The target is an N-acetyltransferase family protein from Frigoribacterium.

Target sequence: MLIRTATEADLPGVLEIHAHAVARSTAIFTEVPPDLQGRRDWLAAHSEPGRSAIVAVEGDLVVGYGSVGPFHAKPGYRHTVENSVYVREGHQGRGTGRALMESLIASSREAGHHVMVALVEAGNEGSARLHRSLGFEDAGLLREVGTKFGRWLDLRYMTLRLDDAPADPPPDRPSPTDRGGGEAAQRPSGAAAKPPAPAPRGARPAQSDEWPSCREGPFSRGG

Starting binder sequence: MLSPEEREREAQRQEFLRRFDRKYGGKGYSDEETEAMKQAYLRIFDEAAKNPEHLRQFLAAFR

Every structure and every effect on binding described here comes from computation, not from experiment.

Problem: Does the swap Q57R turn the starting design into a better or a worse binder?

Solution: Neither; predicted binding stays comparable. Q57, in the binder's third helix, only grazes target F149. The longer arginine rests against that ring, but the added contact brings no clear benefit. The starting design remains the template, the best design so far and the one on which each candidate is built.

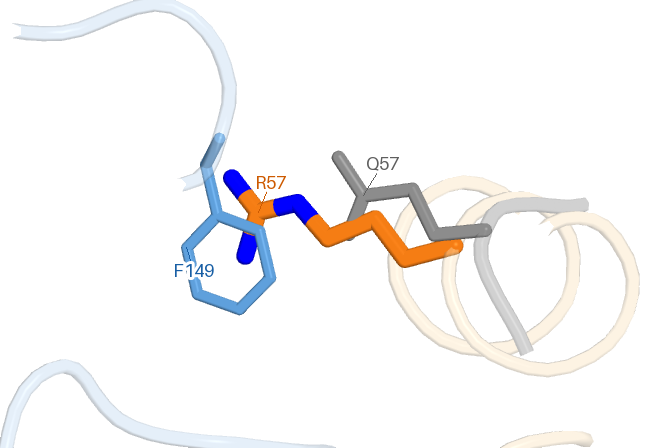
Q57R beside target F149, with the old side chain in gray, the new one in orange and target residues in blue. Throughout, dashed lines are the polar contacts of just the one model drawn; the text goes by what most predictions agree on, which may be fewer bonds.

Problem: Should the Y41V candidate be considered a downgrade from the template?

Solution: Yes, a large predicted downgrade. Y41, in the binder's second helix, lies against target A19 and P33 and hydrogen-bonds to the backbone of P34. With valine, the binder cannot be placed reliably on the target. A short, branched side chain probably lacks the reach for those contacts, and it has no hydroxyl to offer.

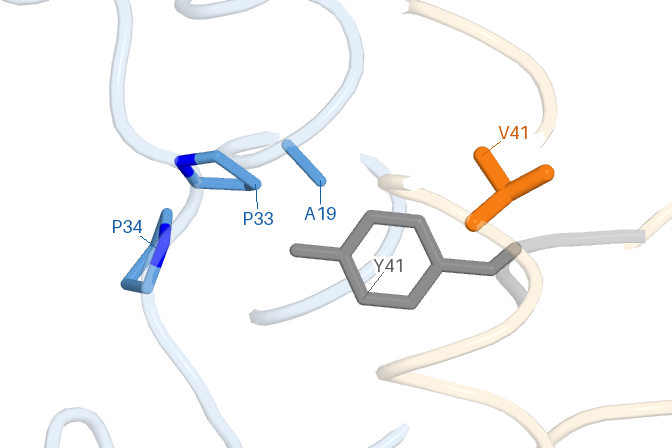
Y41V with target A19, P33 and P34.

Problem: Does binding get worse or better with S3T/Q57R/A61H?

Solution: Much worse, most likely, and the modelled binding position becomes uncertain. In the template, binder S3 has no lasting target contact, while A61 in the third helix sits against target P33. Since Q57R alone changes little, crowding by the larger histidine is a plausible cause, though it is not tested separately.

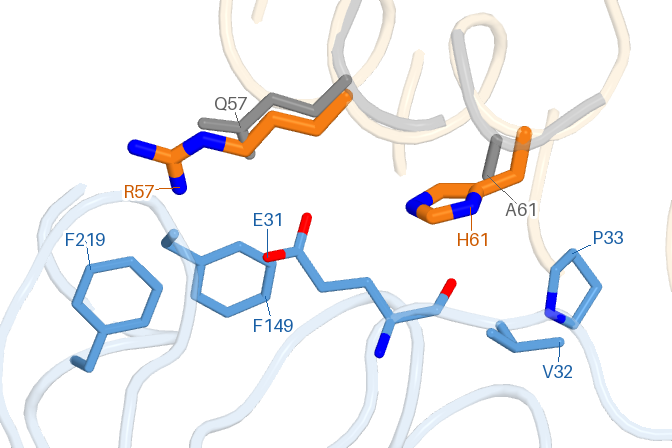
A61H and Q57R overlaid on the template's pose, near target E31, P33 and F149.

Problem: Does Y29G make this a better or a worse binder?

Solution: A far worse one, by prediction. Y29, in the loop between the binder's first two helices, both touches target D35 and hydrogen-bonds to it. The glycine candidate finds no dependable placement. Removing the side chain takes away both interactions and may also loosen the loop.

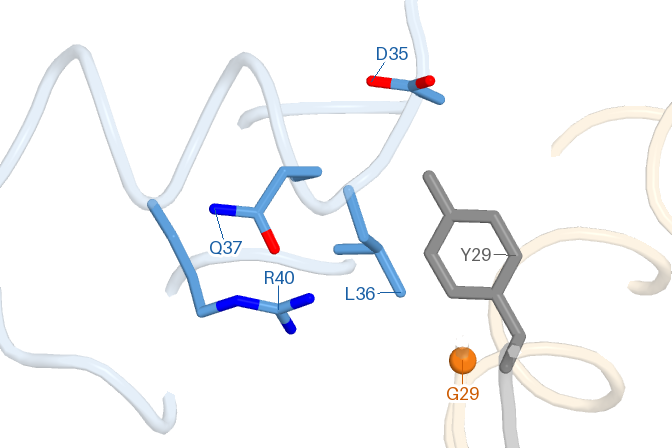
Y29G near target D35, L36, Q37 and R40.

Problem: Is R7Q/E47V/H54R a downgrade from the template?

Solution: Yes, it is a predicted downgrade. Binder E47, in the second helix, hydrogen-bonds to target H20 and forms a salt bridge with R24, though it lies near the like-charged E89. Valine merely touches H20. Binder H54, in the third helix, leans on and hydrogen-bonds to target R24, whereas arginine there meets F149 instead. Binder position 7 makes no stable contact either way. The lost polar bonds probably outweigh any relief from charge repulsion.

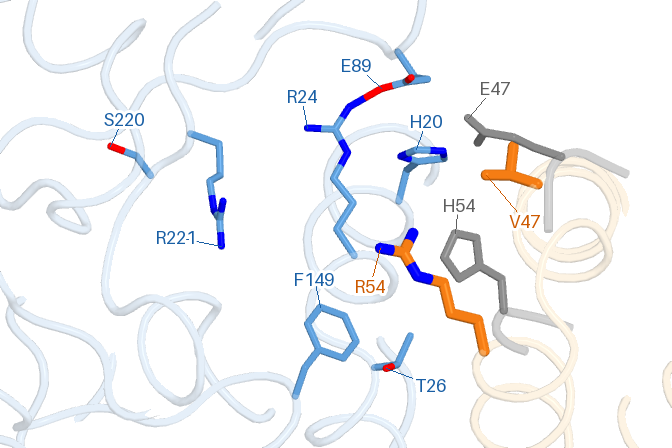
H54R and E47V near target H20, R24, E89 and F149.

Problem: Which way does binding move with A36R/R43I/I44L?

Solution: Most likely far downward, with no trustworthy modelled arrangement. All three swaps lie in the binder's second helix, where A36 touches target P12, R43 forms a salt bridge with target E16, and I44 rests on target A19 and H20. The candidate removes a charge pair and reshapes two nonpolar contacts, so any of these swaps could be responsible.

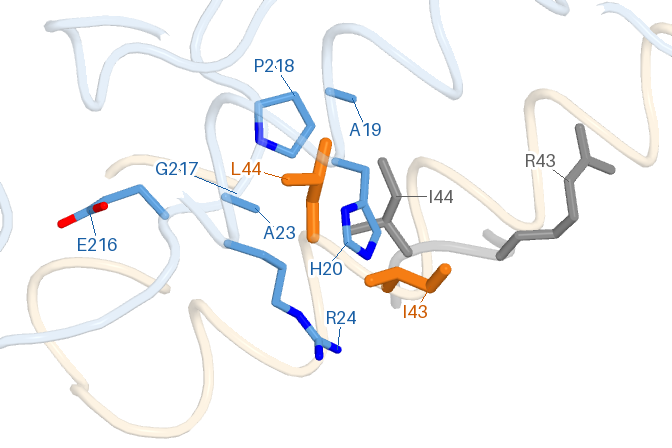
I44L and R43I near target A19, H20, A23 and R24.

Problem: Would Y24F/Y29I/R43Q give a better or a worse binder?

Solution: A much worse binder is predicted, and its position on the target is unresolved. Binder Y24, in the first helix, and Y29 both contact target D35. Isoleucine cannot reproduce the hydrogen bond of Y29, and glutamine cannot keep the salt bridge from binder R43 to target E16. Those losses may explain the result, which says little about Y24F itself.

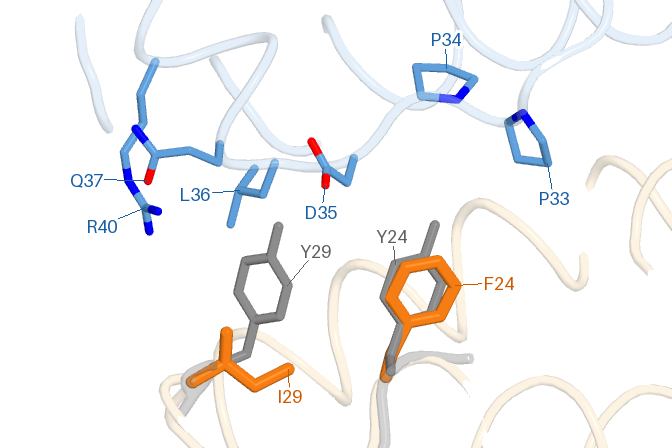
Y29I and Y24F overlaid on the template's pose, near target P34, D35 and L36.

Problem: Should E47R/N51L/F62Y count as a downgrade?

Solution: Yes, a severe one in the prediction, with no reliable docking. E47R puts a positive charge where the binder previously paired with target R24, making repulsion a reasonable suspect. However, F62Y also adds a hydroxyl to a third-helix ring that touches target P33. The binder's loop residue N51 has no regular contact to lose.

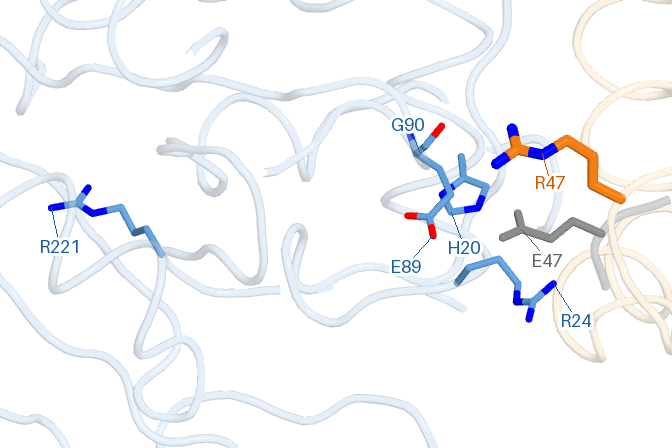
E47R near target H20, R24 and E89.

Problem: Does binding get worse or better with R19K?

Solution: Most likely neither. Position 19, in the binder's first helix, has no consistent target contact with either residue, and the swap preserves its positive charge. Nearby binder K23 loses touch with target P33, apparently at little cost. The template is unchanged.

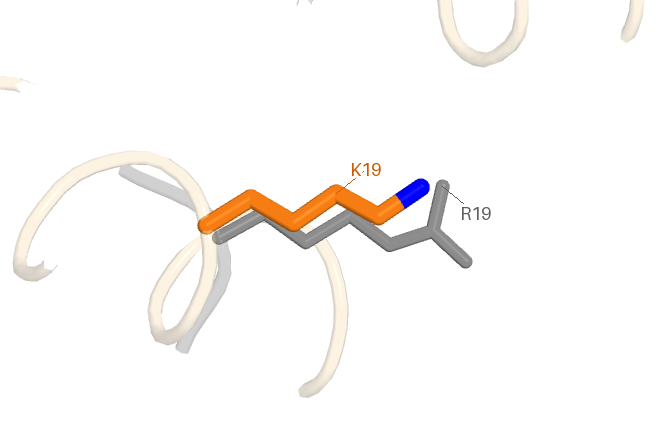
R19K, with no target residue close enough to be drawn.

Problem: Does E33K turn the template into a better or a worse binder?

Solution: A far worse binder, as computed. E33, in the binder's second helix, lies against target L36 and forms a salt bridge with target R40. With lysine, no convincing complex emerges. The likely reason is that an attractive pair has become two neighbouring positive charges.

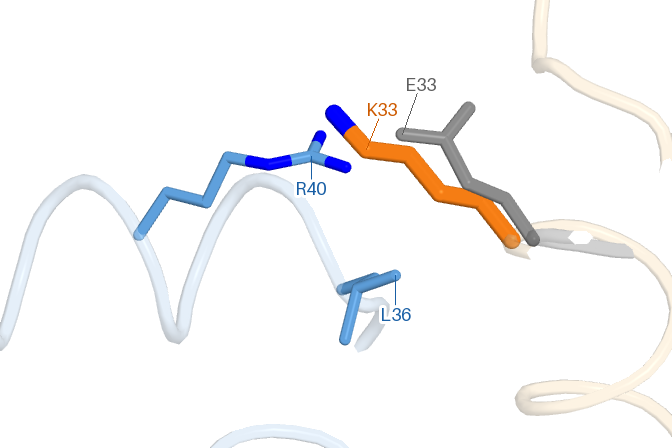
E33K overlaid on the template's pose, with target L36 and R40.

Problem: Is the K23V/F58Y/F62W candidate a step down from the template?

Solution: Yes, a big predicted step down, and its placement is doubtful. In the template, binder K23 and F62 both touch target P33, while F58 in the third helix just brushes target A23. Shortening one side chain and enlarging two rings could spoil the fit around the proline or the binder's own core. The effects cannot be separated here.

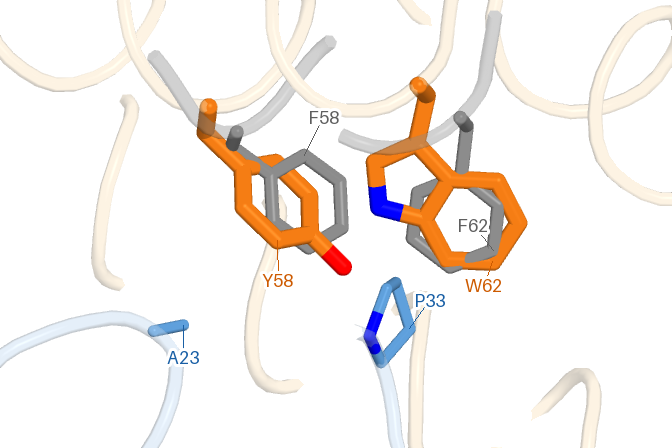
F62W and F58Y overlaid on the template's pose, with target A23 and P33.

Problem: Does binding get worse or better with Y41F?

Solution: Much worse, according to the model. Phenylalanine still touches target A19, but the hydrogen bond to the backbone of target P34 is gone. Binder positions 41 and 61 both lose contact with target P33. Together with Y41V, this suggests that a nonpolar side chain is not enough: the tyrosine hydroxyl seems to hold the binder against this target loop.

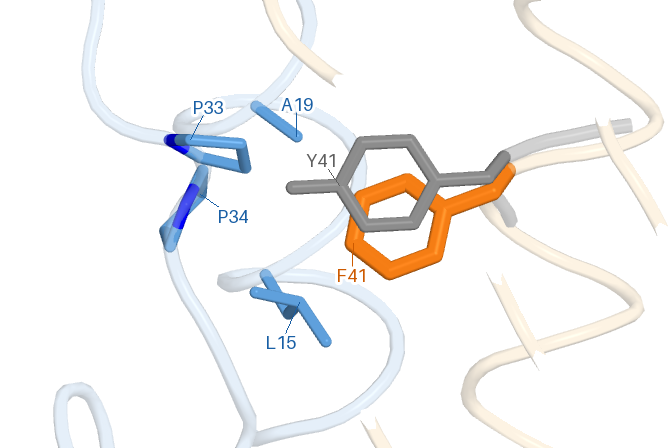
Y41F with target L15, A19, P33 and P34.

Problem: Does R43M/E47R/Q57F yield a better or a worse binder?

Solution: A far worse one is expected, with no clear binding position. Methionine cannot maintain the salt bridge from binder R43 to target E16, and E47R again reverses the charge facing target R24. Q57F replaces a side chain with only a faint contact to target F149. Losing both charge pairs is the likeliest explanation.

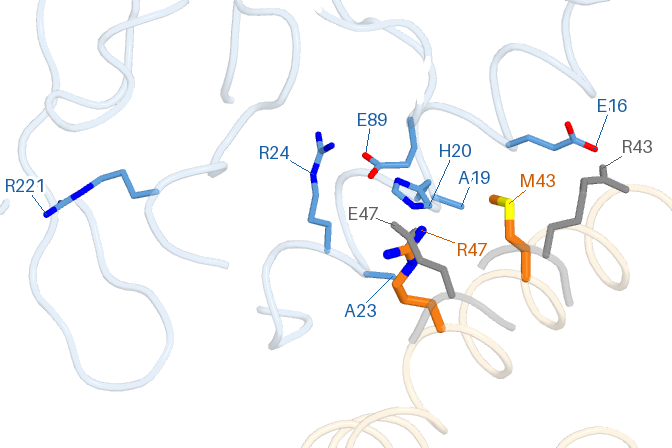
E47R and R43M near target E16, H20, R24 and E89.

Problem: Should A40I/K50L/Q57R be considered a downgrade from the template?

Solution: No, it is a large predicted upgrade. In the binder's second helix, A40 touches only target E16, whereas isoleucine also reaches P12 and L15. Binder position 50 stays without a stable contact, and R57 again meets target F149. Binder E47 now nestles against target R24, while R43 lies less snugly against target E16 but keeps its salt bridge. Because Q57R alone is neutral, fuller nonpolar contact from I40 is the probable source of the gain, although no candidate isolates it. All three swaps enter the template.

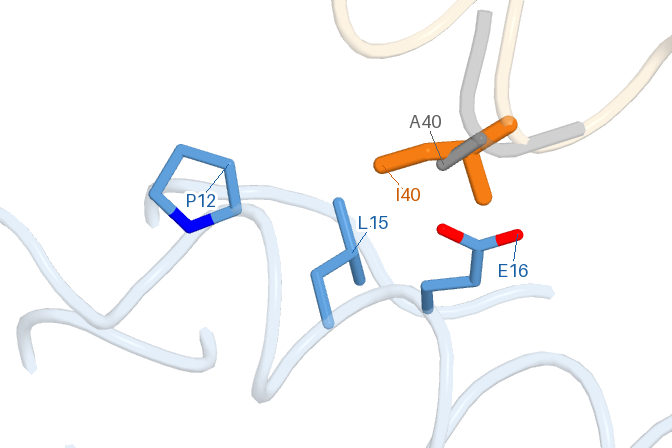
A40I with target P12, L15 and E16.

Problem: Does binding get worse or better with I40K/I44L/F62Y?

Solution: Much worse, most likely, and the binder has no well-defined placement. Lysine brings a charge to the patch around target P12 and L15 that binder I40 covers, which may be costly despite the nearby target E16. I44L reshapes the contact with target A19 and H20, and F62Y alters the ring beside target P33. Both also appear in earlier losing combinations, so the lysine cannot take sole blame.

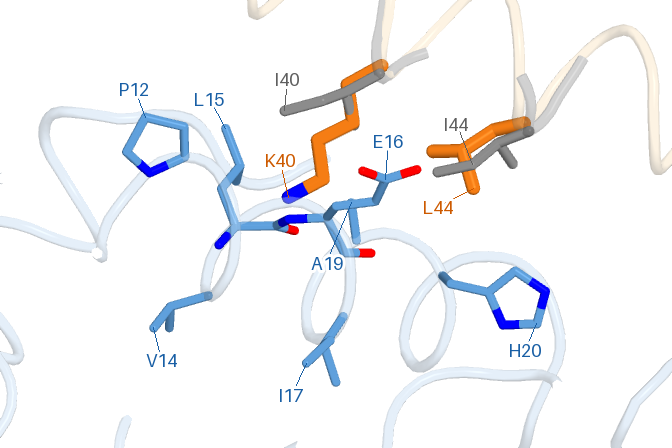
I40K and I44L overlaid on the template's pose, near target P12, L15, E16, A19 and H20.

Problem: Does Y24M make the template a better or a worse binder?

Solution: A better binder, by prediction. Methionine keeps the tyrosine's contact with target D35, and K27, in the adjoining binder loop, gains a salt bridge to that same aspartate. A slimmer, more flexible side chain may leave room for the lysine to approach. Y24M joins the template.

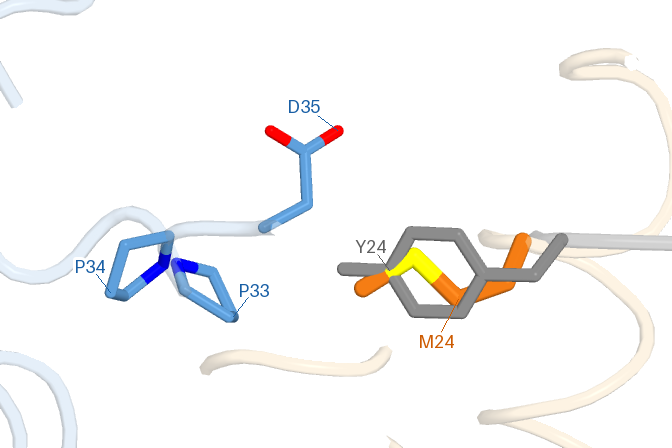
Y24M with target P33, P34 and D35.

Problem: Is R7Q/G25K/A61H a downgrade from the template?

Solution: Yes, a large downgrade is predicted. Binder positions 7 and 25, in the first helix, have no lasting target contact before or after. H61 keeps touching target P33 and also reaches A23 and E31, yet binder M24 and K27 both lose their hold on target D35. The bulky histidine may shift the binder, or replacing G25 may disturb the turn into the loop. Either way, the new contacts do not appear to make up for the losses.

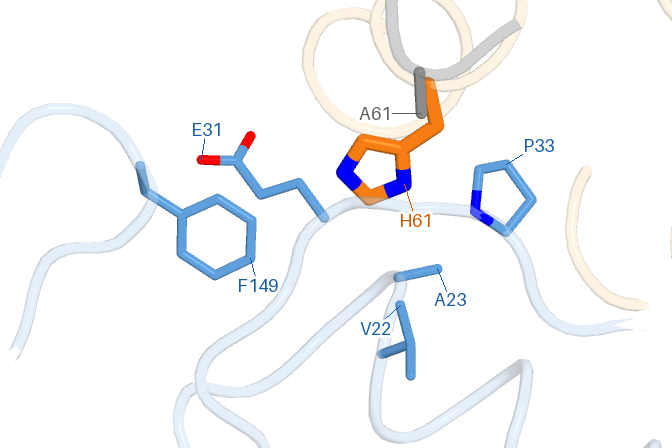
A61H near target A23, E31 and P33.

The best design overall carries Y24M/A40I/K50L/Q57R. It is predicted to bind far better than the starting design, and its interface is modelled with confidence.

Final binder sequence: MLSPEEREREAQRQEFLRRFDRKMGGKGYSDEETEAMKQIYLRIFDEAALNPEHLRRFLAAFR

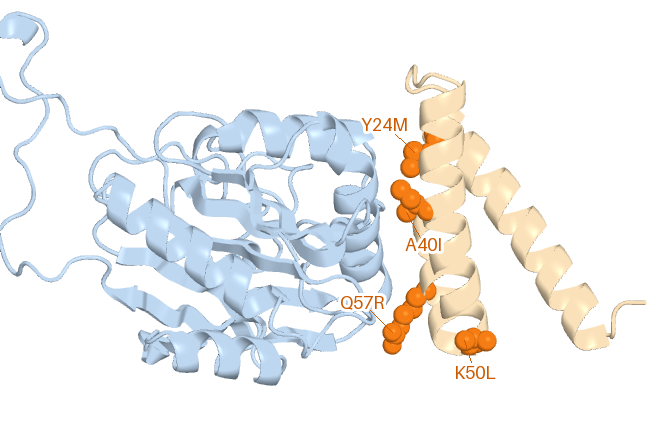
The whole final complex, with the target in pale blue, the binder in pale orange and side chains that differ from the start as orange spheres.

For this target, the predictions favor a binder whose second helix supplies a largely nonpolar face: I40 against target P12, L15 and E16, M37 against target L15, D35 and L36, and I44 against target A19 and H20. Position 41 needs tyrosine, apparently for both its ring and its hydrogen bond to the target's P34 backbone.

Around that face, they favor complementary charges: binder E33 for target R40, binder R43 for target E16, and binder E47 for target R24, with binder H54 adding a hydrogen bond to that arginine. Target D35 is best served by binder Y29, a flexible M24 and a positive K27. Beside target P33, the best design keeps a small A61 and an unmodified F62, although the evidence for these comes only from combined swaps.

The predictions argue against reversing the charge at binder position 33 or 47, removing the tyrosine at 29 or 41, and probably against adding charge at 40 or bulk at 61. An extra contact, such as the one to target F149, seems to count for little by itself, and none should come at the expense of the hydrogen bonds and salt bridges already in place.